# Side-chain preferences of a minibinder against the thioesterase PaaI

The target was the bacterial hydroxyphenylacetyl-CoA thioesterase PaaI: MSEKEALRIAEFMRQHDQVAVWLGVEILEVRPGYARLAMTVREDMLNAAGVCQGGVTFSLADFAFAVAANSHGRVALAVSAQIYYPSAARLGDRLVAEAREINLTEKAGIYEVEVRREEGPLVAFFTGQVVRRPDSFPLP

The starting design was a 90-residue minibinder: MTKDERVQAELRRLLYRFADSIDDAAEAHAAMSEILSLLADNGLLSDPRVKRYIHRLIQMEQAGSSEEDVRAVAEQMLDVVDEVLAERDR

The predicted pose of the binder on its target:
């Protein structure tokens, strides 16, 4: 799978995944098995303590994971995910999610996602597992 | 104590907390979050050897591994982190 085709899949997902649209995801880099995405924390993303809600951070990591997993051109479906929150993000922070493929087999993939403030600490550490379908990713 | 000795001491404390709490998901996850923060703050999380141990500990927690088995892996990780830190001082 070429970087061009991986990017086409990522752009299709960014445009049509309603959660990614709401997050305001920006694609920084995509390659087969890899994605680097950004977003900026908005006021409507804050919890009652005034910091970025953990679910928003999870959603960014989960989308980066999905982009990386589908970037080989086959449908990849999430079956499990886990996240740790080493530090908080705040209003106006630019968060960068970097998804990396840890292991890939014919039928499964394992990915990690680090979410960092652009010039700051680790905000989240995510791991996820997909099952891989034989079907090609449905691009129009 | 040197900075490296302080990192090792704190990492040991956190890894033992993780192992001691392996049957308490909330406490184990809290300990892992502090471990990840410490490793990231000290530039250790990018080292592939360190990452392998992190993934192994996470998998052991999910699989319900015993406290004893988790401690054994934690000791191996501490040795690897000591080696990584020593390499950076050269």
């Amino acid at each position: 799978m070429s970087e061009k085709e991986a990017l086409r899949i990522a752009e299709f997902m960014r445009q049509h995944d309603q959660v990614a649209v709401w997050l305001g995801v920006e694609i920084l880099e995509v390659r087969p098995g890899y994605a680097r995405l950004a977003m900026t924390v908005r006021e409507d993303m804050l919890n009652a303590a005034g910091v970025c809600q953990g679910g928003v951070t999870f959603s960014l990591a989960d989308f980066a994971f999905a982009v990386a997993a589908n970037s080989h051109g086959r449908v990849a479906l999430a079956v499990s995910a886990q996240i740790y929150y080493p530090s908080a993000a705040r209003l106006g922070d630019r968060l960068v999610a970097e998804a990396r493929e840890i292991n890939l087999t014919e039928k499964a993939g394992i990915y990690e996602v680090e979410v960092r403030r652009e010039e700051g600490p680790l905000v989240a550490f995510f791991t996820g597992q997909v099952v891989r379908r034989p079907d090609s990713f449905p691009l129009p | 104590m040197t900075k490296d000795e302080r990192v090792q001491a704190e990492l040991r404390r956190l890894l033992y907390r993780f192992a001691d709490s392996i049957d308490d998901a909330a406490e184990a996850h809290a300990a892992m979050s502090e471990i990840l923060s410490l490793l990231a703050d000290n530039g250790l999380l990018s080292d592939p050897r360190v990452k392998r141990y992190i993934h192994r500990l996470i998998q052991m927690e999910q699989a319900g591994s015993s406290e004893e088995d988790v401690r054994a892996v934690a000791e191996q990780m501490l040795d690897v982190v000591d080696e990584v830190l020593a390499e950076r001082d050269r």

The site lay across the target's β-strands and adjoining loops. Binder helices 2 and 3 and the loop between them covered a hydrophobic patch formed by target Tyr84, Leu122 and Phe125, bordered by target Gln82, Glu112 and Glu114. All structures and binding effects were predicted, not measured, and may be mistaken. Each variant was made from, and compared with, the best binder so far, termed the working design.

## Helix 2 and the aromatic patch

With glycine in place of Ser37 in helix 2, predicted binding improved. Both residues only grazed target Pro86, so the contacts did not explain the gain. Gly37 entered the working design.

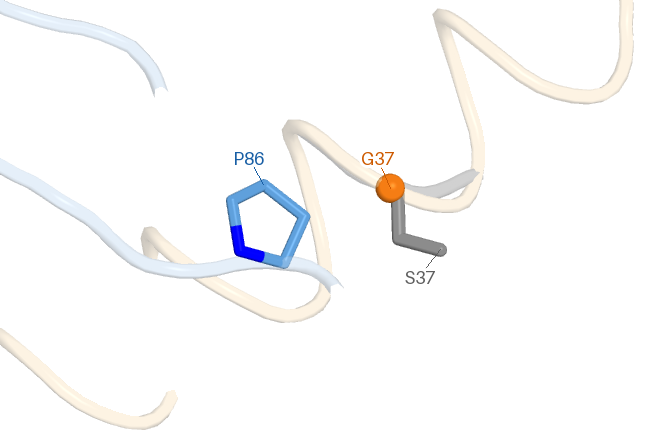
Glycine (orange) in place of binder Ser37 (gray), with target Pro86 (blue). The close-ups each come from a single predicted structure, whose polar contacts are dashed; a bond that most other predictions lack is treated as absent in the text.

The next design combined phenylalanine in place of both Gly37 and Ala40, lysine in place of Leu45 and tyrosine in place of Ile58, a set that was very harmful to predicted binding. Ala40 in helix 2 had rested on target Leu122, Leu45 in the loop on target Phe125, and Ile58 in helix 3 on target Tyr84 and Phe125. No reliable complex emerged. Added bulk or charge may have spoiled the fit, but no single substitution could be blamed.

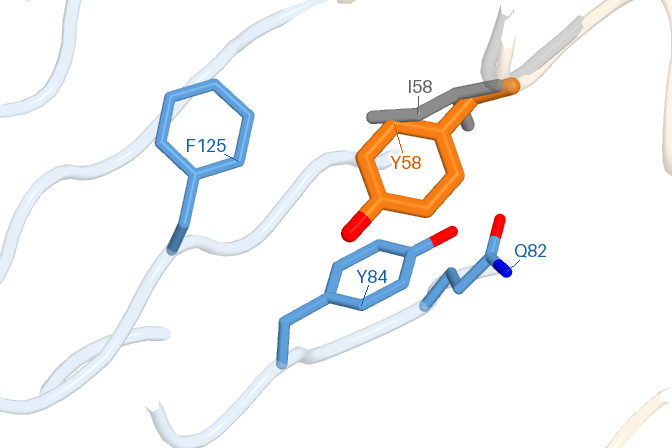
Tyrosine in place of Ile58, overlaid on the earlier pose beside target Gln82, Tyr84 and Phe125.

With methionine in place of Leu36 in helix 2, computed affinity fell sharply. Leucine had lain against target Tyr84 and Phe125, whereas the variant could not be placed with confidence. Since methionine is also hydrophobic, leucine's branched shape probably mattered.

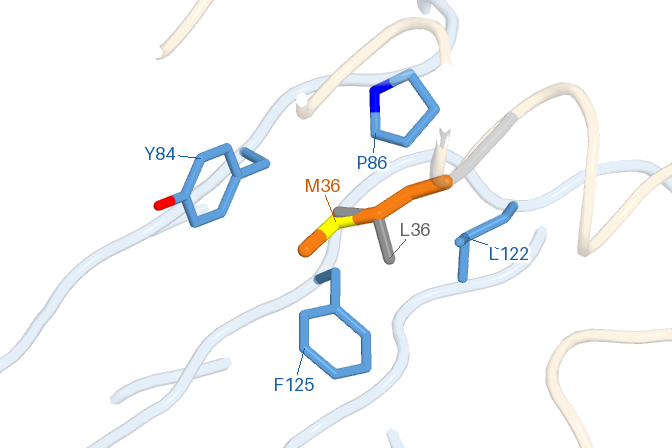
Methionine in place of Leu36, near target Tyr84 and Phe125.

A design with glutamate in place of Leu36, phenylalanine in place of Leu45, lysine in place of Ile54 and leucine in place of Glu61 was severely impaired in predicted binding. The first three positions had contacted target Phe125, while Glu61 in helix 3 had hydrogen-bonded to target Tyr84. The binding mode became uncertain, perhaps because charges are costly to bury, although the effects were not separable.

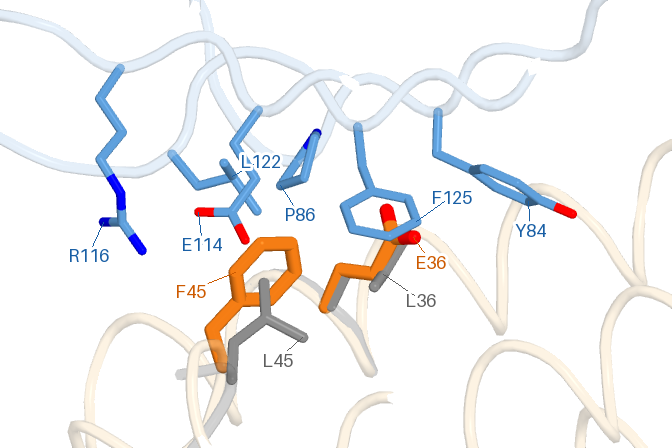
Glutamate in place of Leu36 and phenylalanine in place of Leu45, overlaid on the earlier pose near target Tyr84 and Phe125.

## The Gln82 strand and the Pro86 loop

Arginine in place of Gln62 in helix 3 was of little consequence for predicted binding. Glutamine had packed against target Gln82 and hydrogen-bonded to it; arginine bonded to both target Gln82 and Thr127. The additional partner brought no evident advantage, and Gln62 stayed.

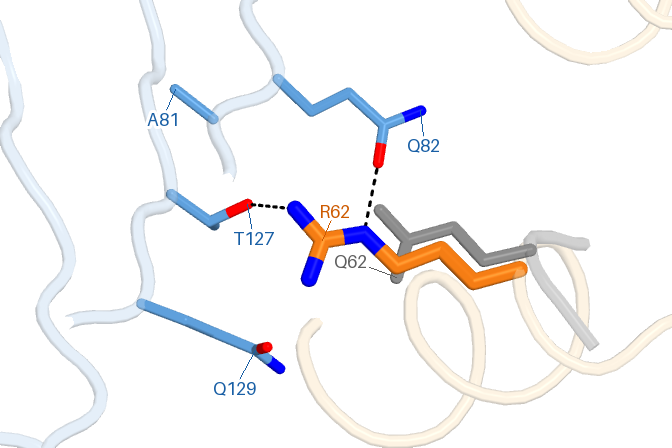
Arginine in place of Gln62, near target Gln82 and Thr127.

With tryptophan in place of His29 in helix 2, expected affinity dropped steeply. Histidine had hydrogen-bonded to target Gln82 and lain against both it and target Tyr84. The variant had no dependable pose, suggesting that the larger indole ring did not fit.

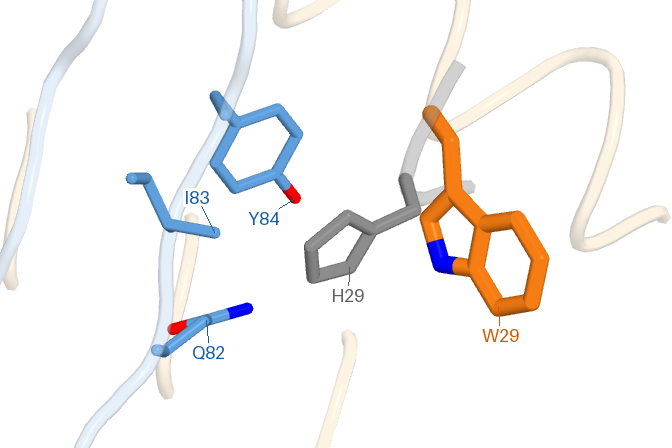
Tryptophan in place of His29, near target Gln82, Ile83 and Tyr84.

Modelled binding was greatly impaired with isoleucine in place of Gly37. Glycine had scarcely reached target Pro86, and no credible complex was found with isoleucine. A bulky side chain may have held helix 2 away from this loop.

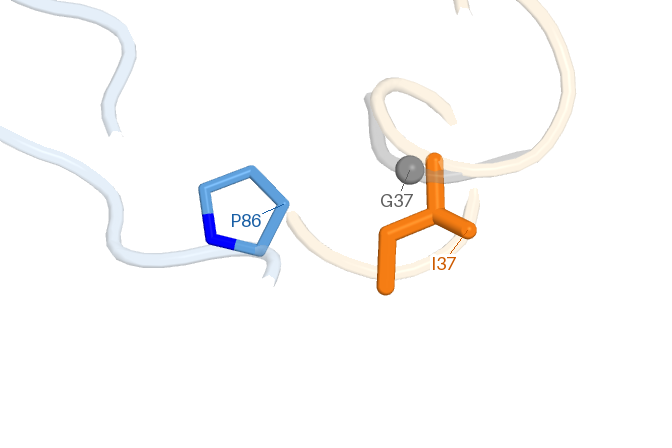
Isoleucine in place of Gly37, beside target Pro86.

## Helix 3 and the face of the sheet

Alanine in place of Ile58 was harmful to predicted binding. Alanine still touched target Tyr84 but no longer reached Phe125, and binder His29 and Gln62 lost their hydrogen bonds to target Gln82. Isoleucine therefore seemed to support nearby polar contacts as well as fill space.

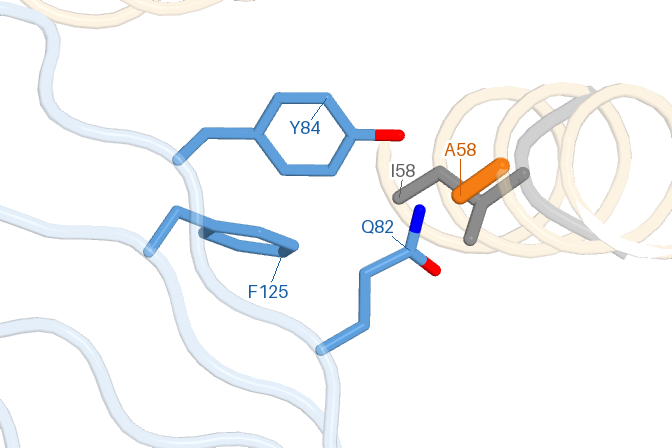
Alanine in place of Ile58, near target Gln82, Tyr84 and Phe125.

With histidine in place of Lys51 in helix 3, computed affinity moved far downward. Despite the like charge of target Arg100 nearby, lysine had formed salt bridges with target Glu112 and Glu114. Histidine, shorter and mostly neutral, presumably could not replace them, and the binder's placement became unreliable.

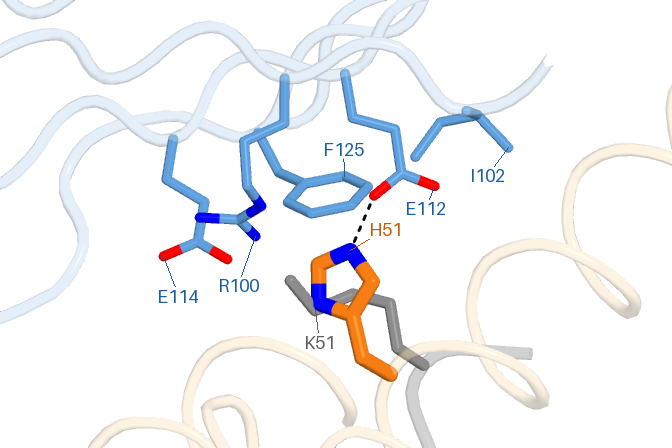
Histidine in place of Lys51, near target Arg100, Glu112 and Glu114.

The design with leucine in place of Gln62 was impaired in predicted binding. Leucine preserved the packing against target Gln82 but not the hydrogen bond. Together with the tolerance of arginine, this suggested that the position needed a hydrogen-bonding group.

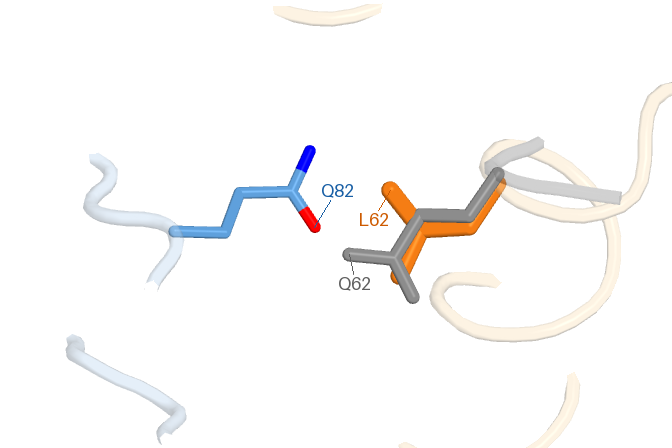
Leucine in place of Gln62, beside target Gln82.

## The surroundings of Tyr84

Combining tyrosine in place of Met32, valine in place of Leu36, phenylalanine in place of Leu45 and histidine in place of Glu61 was highly detrimental to modelled binding. Met32 in helix 2 and the other original residues had all touched target Tyr84 or Phe125. No convincing pose remained, possibly because the surface matching those rings had been reshaped, but individual contributions were unresolved.

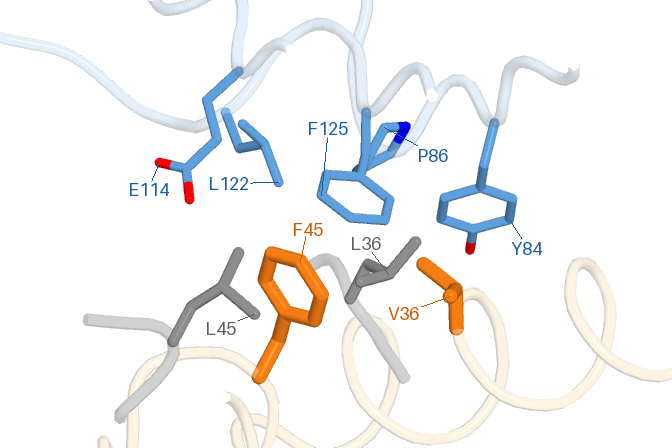
Phenylalanine in place of Leu45 and valine in place of Leu36, near target Tyr84 and Phe125.

With threonine in place of Ser33 in helix 2, predicted affinity rose. Serine had merely brushed target Tyr84, Tyr85 and Pro86, whereas threonine, with its added methyl group, settled against Pro86. This apparently outweighed the loss of binder Ile58's contact with target Phe125 and of binder Glu61's hydrogen bond to target Tyr84. Thr33 was carried forward.

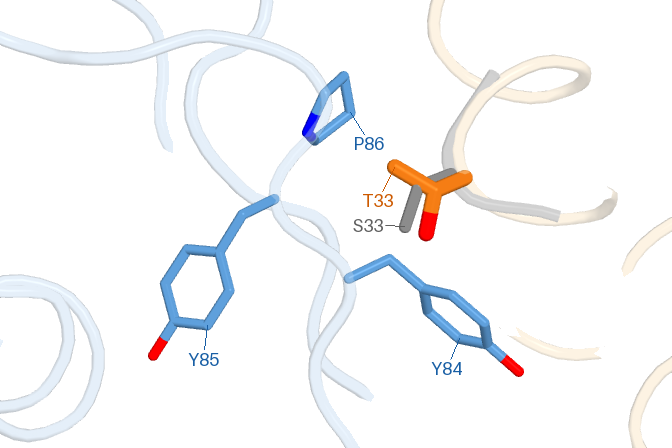
Threonine in place of Ser33, near target Tyr84, Tyr85 and Pro86.

## Phe125 and the acidic flank

Predicted binding was badly impaired with tyrosine in place of Lys51. The substitution removed the charge that had paired with target Glu112 and Glu114, and left the complex ill defined. As with histidine, a ring seemed a poor replacement for a flexible cation.

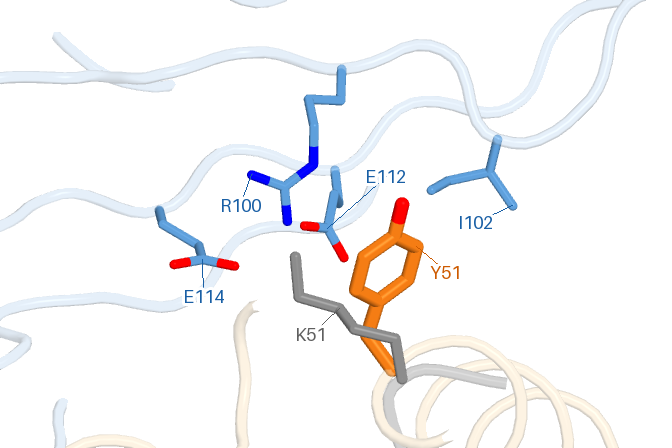
Tyrosine in place of Lys51, near target Arg100, Glu112 and Glu114.

Phenylalanine in place of Ile58 was very harmful to computed binding. In the working design isoleucine rested on target Tyr84, but the variant had no trustworthy pose. Given the result with alanine, the space appeared to suit a medium-sized aliphatic residue.

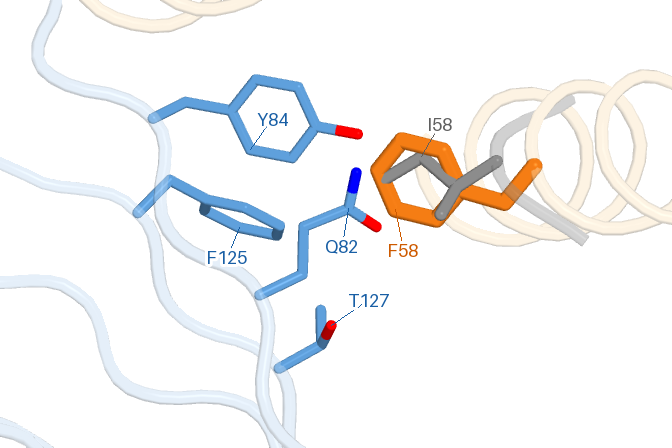
Phenylalanine in place of Ile58, near target Tyr84 and Phe125.

With serine in place of Leu45 in the loop, expected affinity declined. Serine exchanged leucine's contact with target Phe125 for hydrogen bonds to target Glu114 and Arg116. Such bonds compete with water and probably did not repay the lost hydrophobic packing.

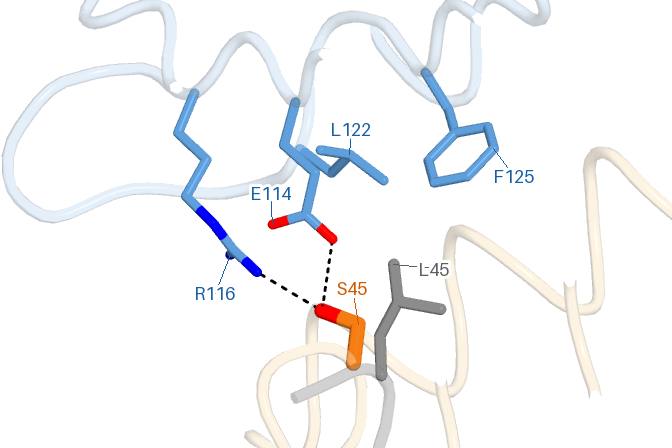
Serine in place of Leu45, near target Glu114, Arg116 and Phe125.

The design with tyrosine in place of His55 in helix 3 showed impaired predicted binding. Both residues lay against target Ile102, Glu112 and Phe125 and hydrogen-bonded to Glu112, so the contacts left the loss unexplained.

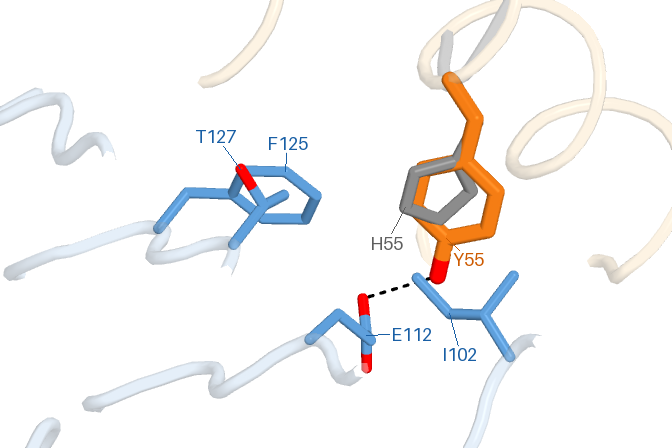
Tyrosine in place of His55, near target Ile102, Glu112 and Phe125.

## The rim and outlying positions

Isoleucine in place of Gly37, now alongside Thr33, was again very harmful to predicted binding. This time isoleucine packed against target Pro86, which glycine had only skimmed. The added contact may have come at the expense of the helix's close approach.

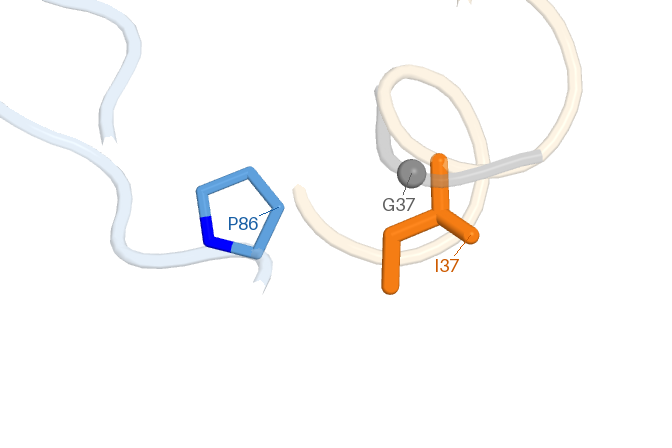
Isoleucine in place of Gly37, next to target Pro86.

With serine in place of Ala40, computed affinity moved upward. Serine retained the contact with target Leu122 and added a hydrogen bond to target Arg116. Elsewhere, binder Lys51 gained packing against target Phe125, while binder His55 lost its packing against target Glu112 and Phe125. Unlike serine at position 45, Ser40 gained a bond without surrendering its own packing, a plausible reason for the benefit. It joined the working design.

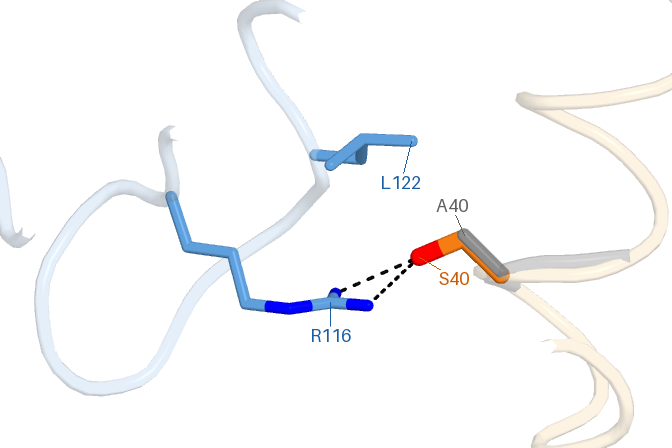
Serine in place of Ala40, near target Arg116 and Leu122.

With threonine in place of Ser21, leucine in place of Tyr53, alanine in place of Gln59 and glutamine in place of Arg90, predicted binding improved. These positions, in helix 1, helix 3 and the C-terminus, made no persistent target contact before or after. However, binder Glu61 gained hydrogen bonds to target Gln82 and Tyr84, and binder Lys51 lost its contact with target Phe125. The benefit was presumably indirect and could not be assigned to one substitution. All were kept.

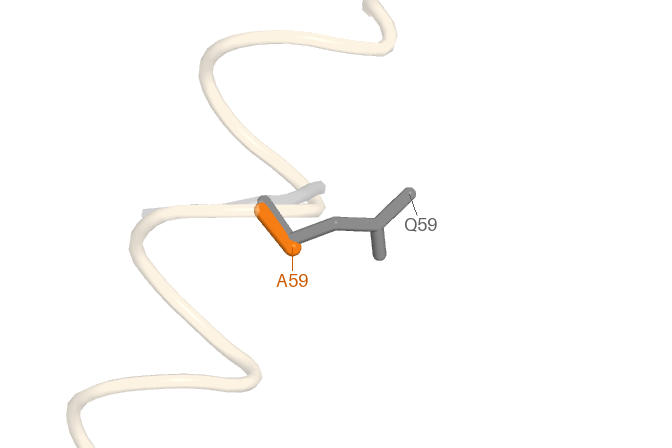
Alanine in place of Gln59, with no target residue near enough to be drawn.

## The interface as a whole

The best design carried Thr21, Thr33, Gly37, Ser40, Leu53, Ala59 and Gln90, and was predicted to bind far better than the starting design: MTKDERVQAELRRLLYRFADTIDDAAEAHAAMTEILGLLSDNGLLSDPRVKRLIHRLIAMEQAGSSEEDVRAVAEQMLDVVDEVLAERDQ

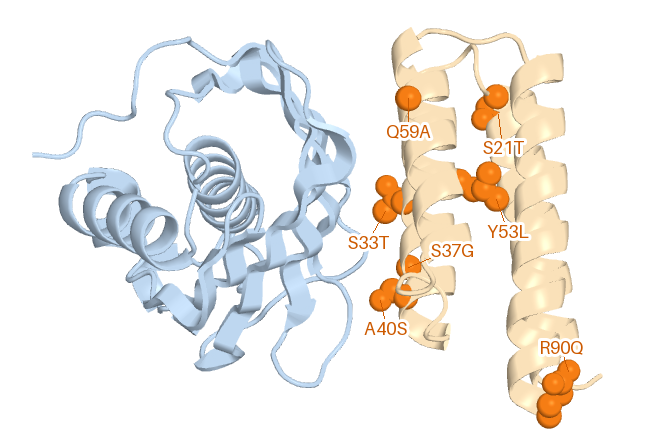
The final complex, with the target in pale blue, the binder in pale orange and side chains that differ from the start as orange spheres.

The predictions favored a hydrophobic center of binder Met32, Leu36, Leu45, Ile54 and Ile58 over target Tyr84 and Phe125. Single substitutions supported leucine at positions 36 and 45 and isoleucine at 58; positions 32 and 54 were never varied alone. Along helix 2, small residues were preferred: Thr33 and Gly37 by target Pro86, and Ser40 by target Arg116 and Leu122.

Around this center, the predictions favored a positive charge at binder position 51 facing target Glu112 and Glu114, histidines at 29 and 55, and a hydrogen-bonding side chain at 62 facing target Gln82. They disfavored bulk at binder position 37, larger rings at 29 and 55, neutral rings at 51, a very small or aromatic residue at 58, and the exchange of hydrophobic packing for polar bonds at 45.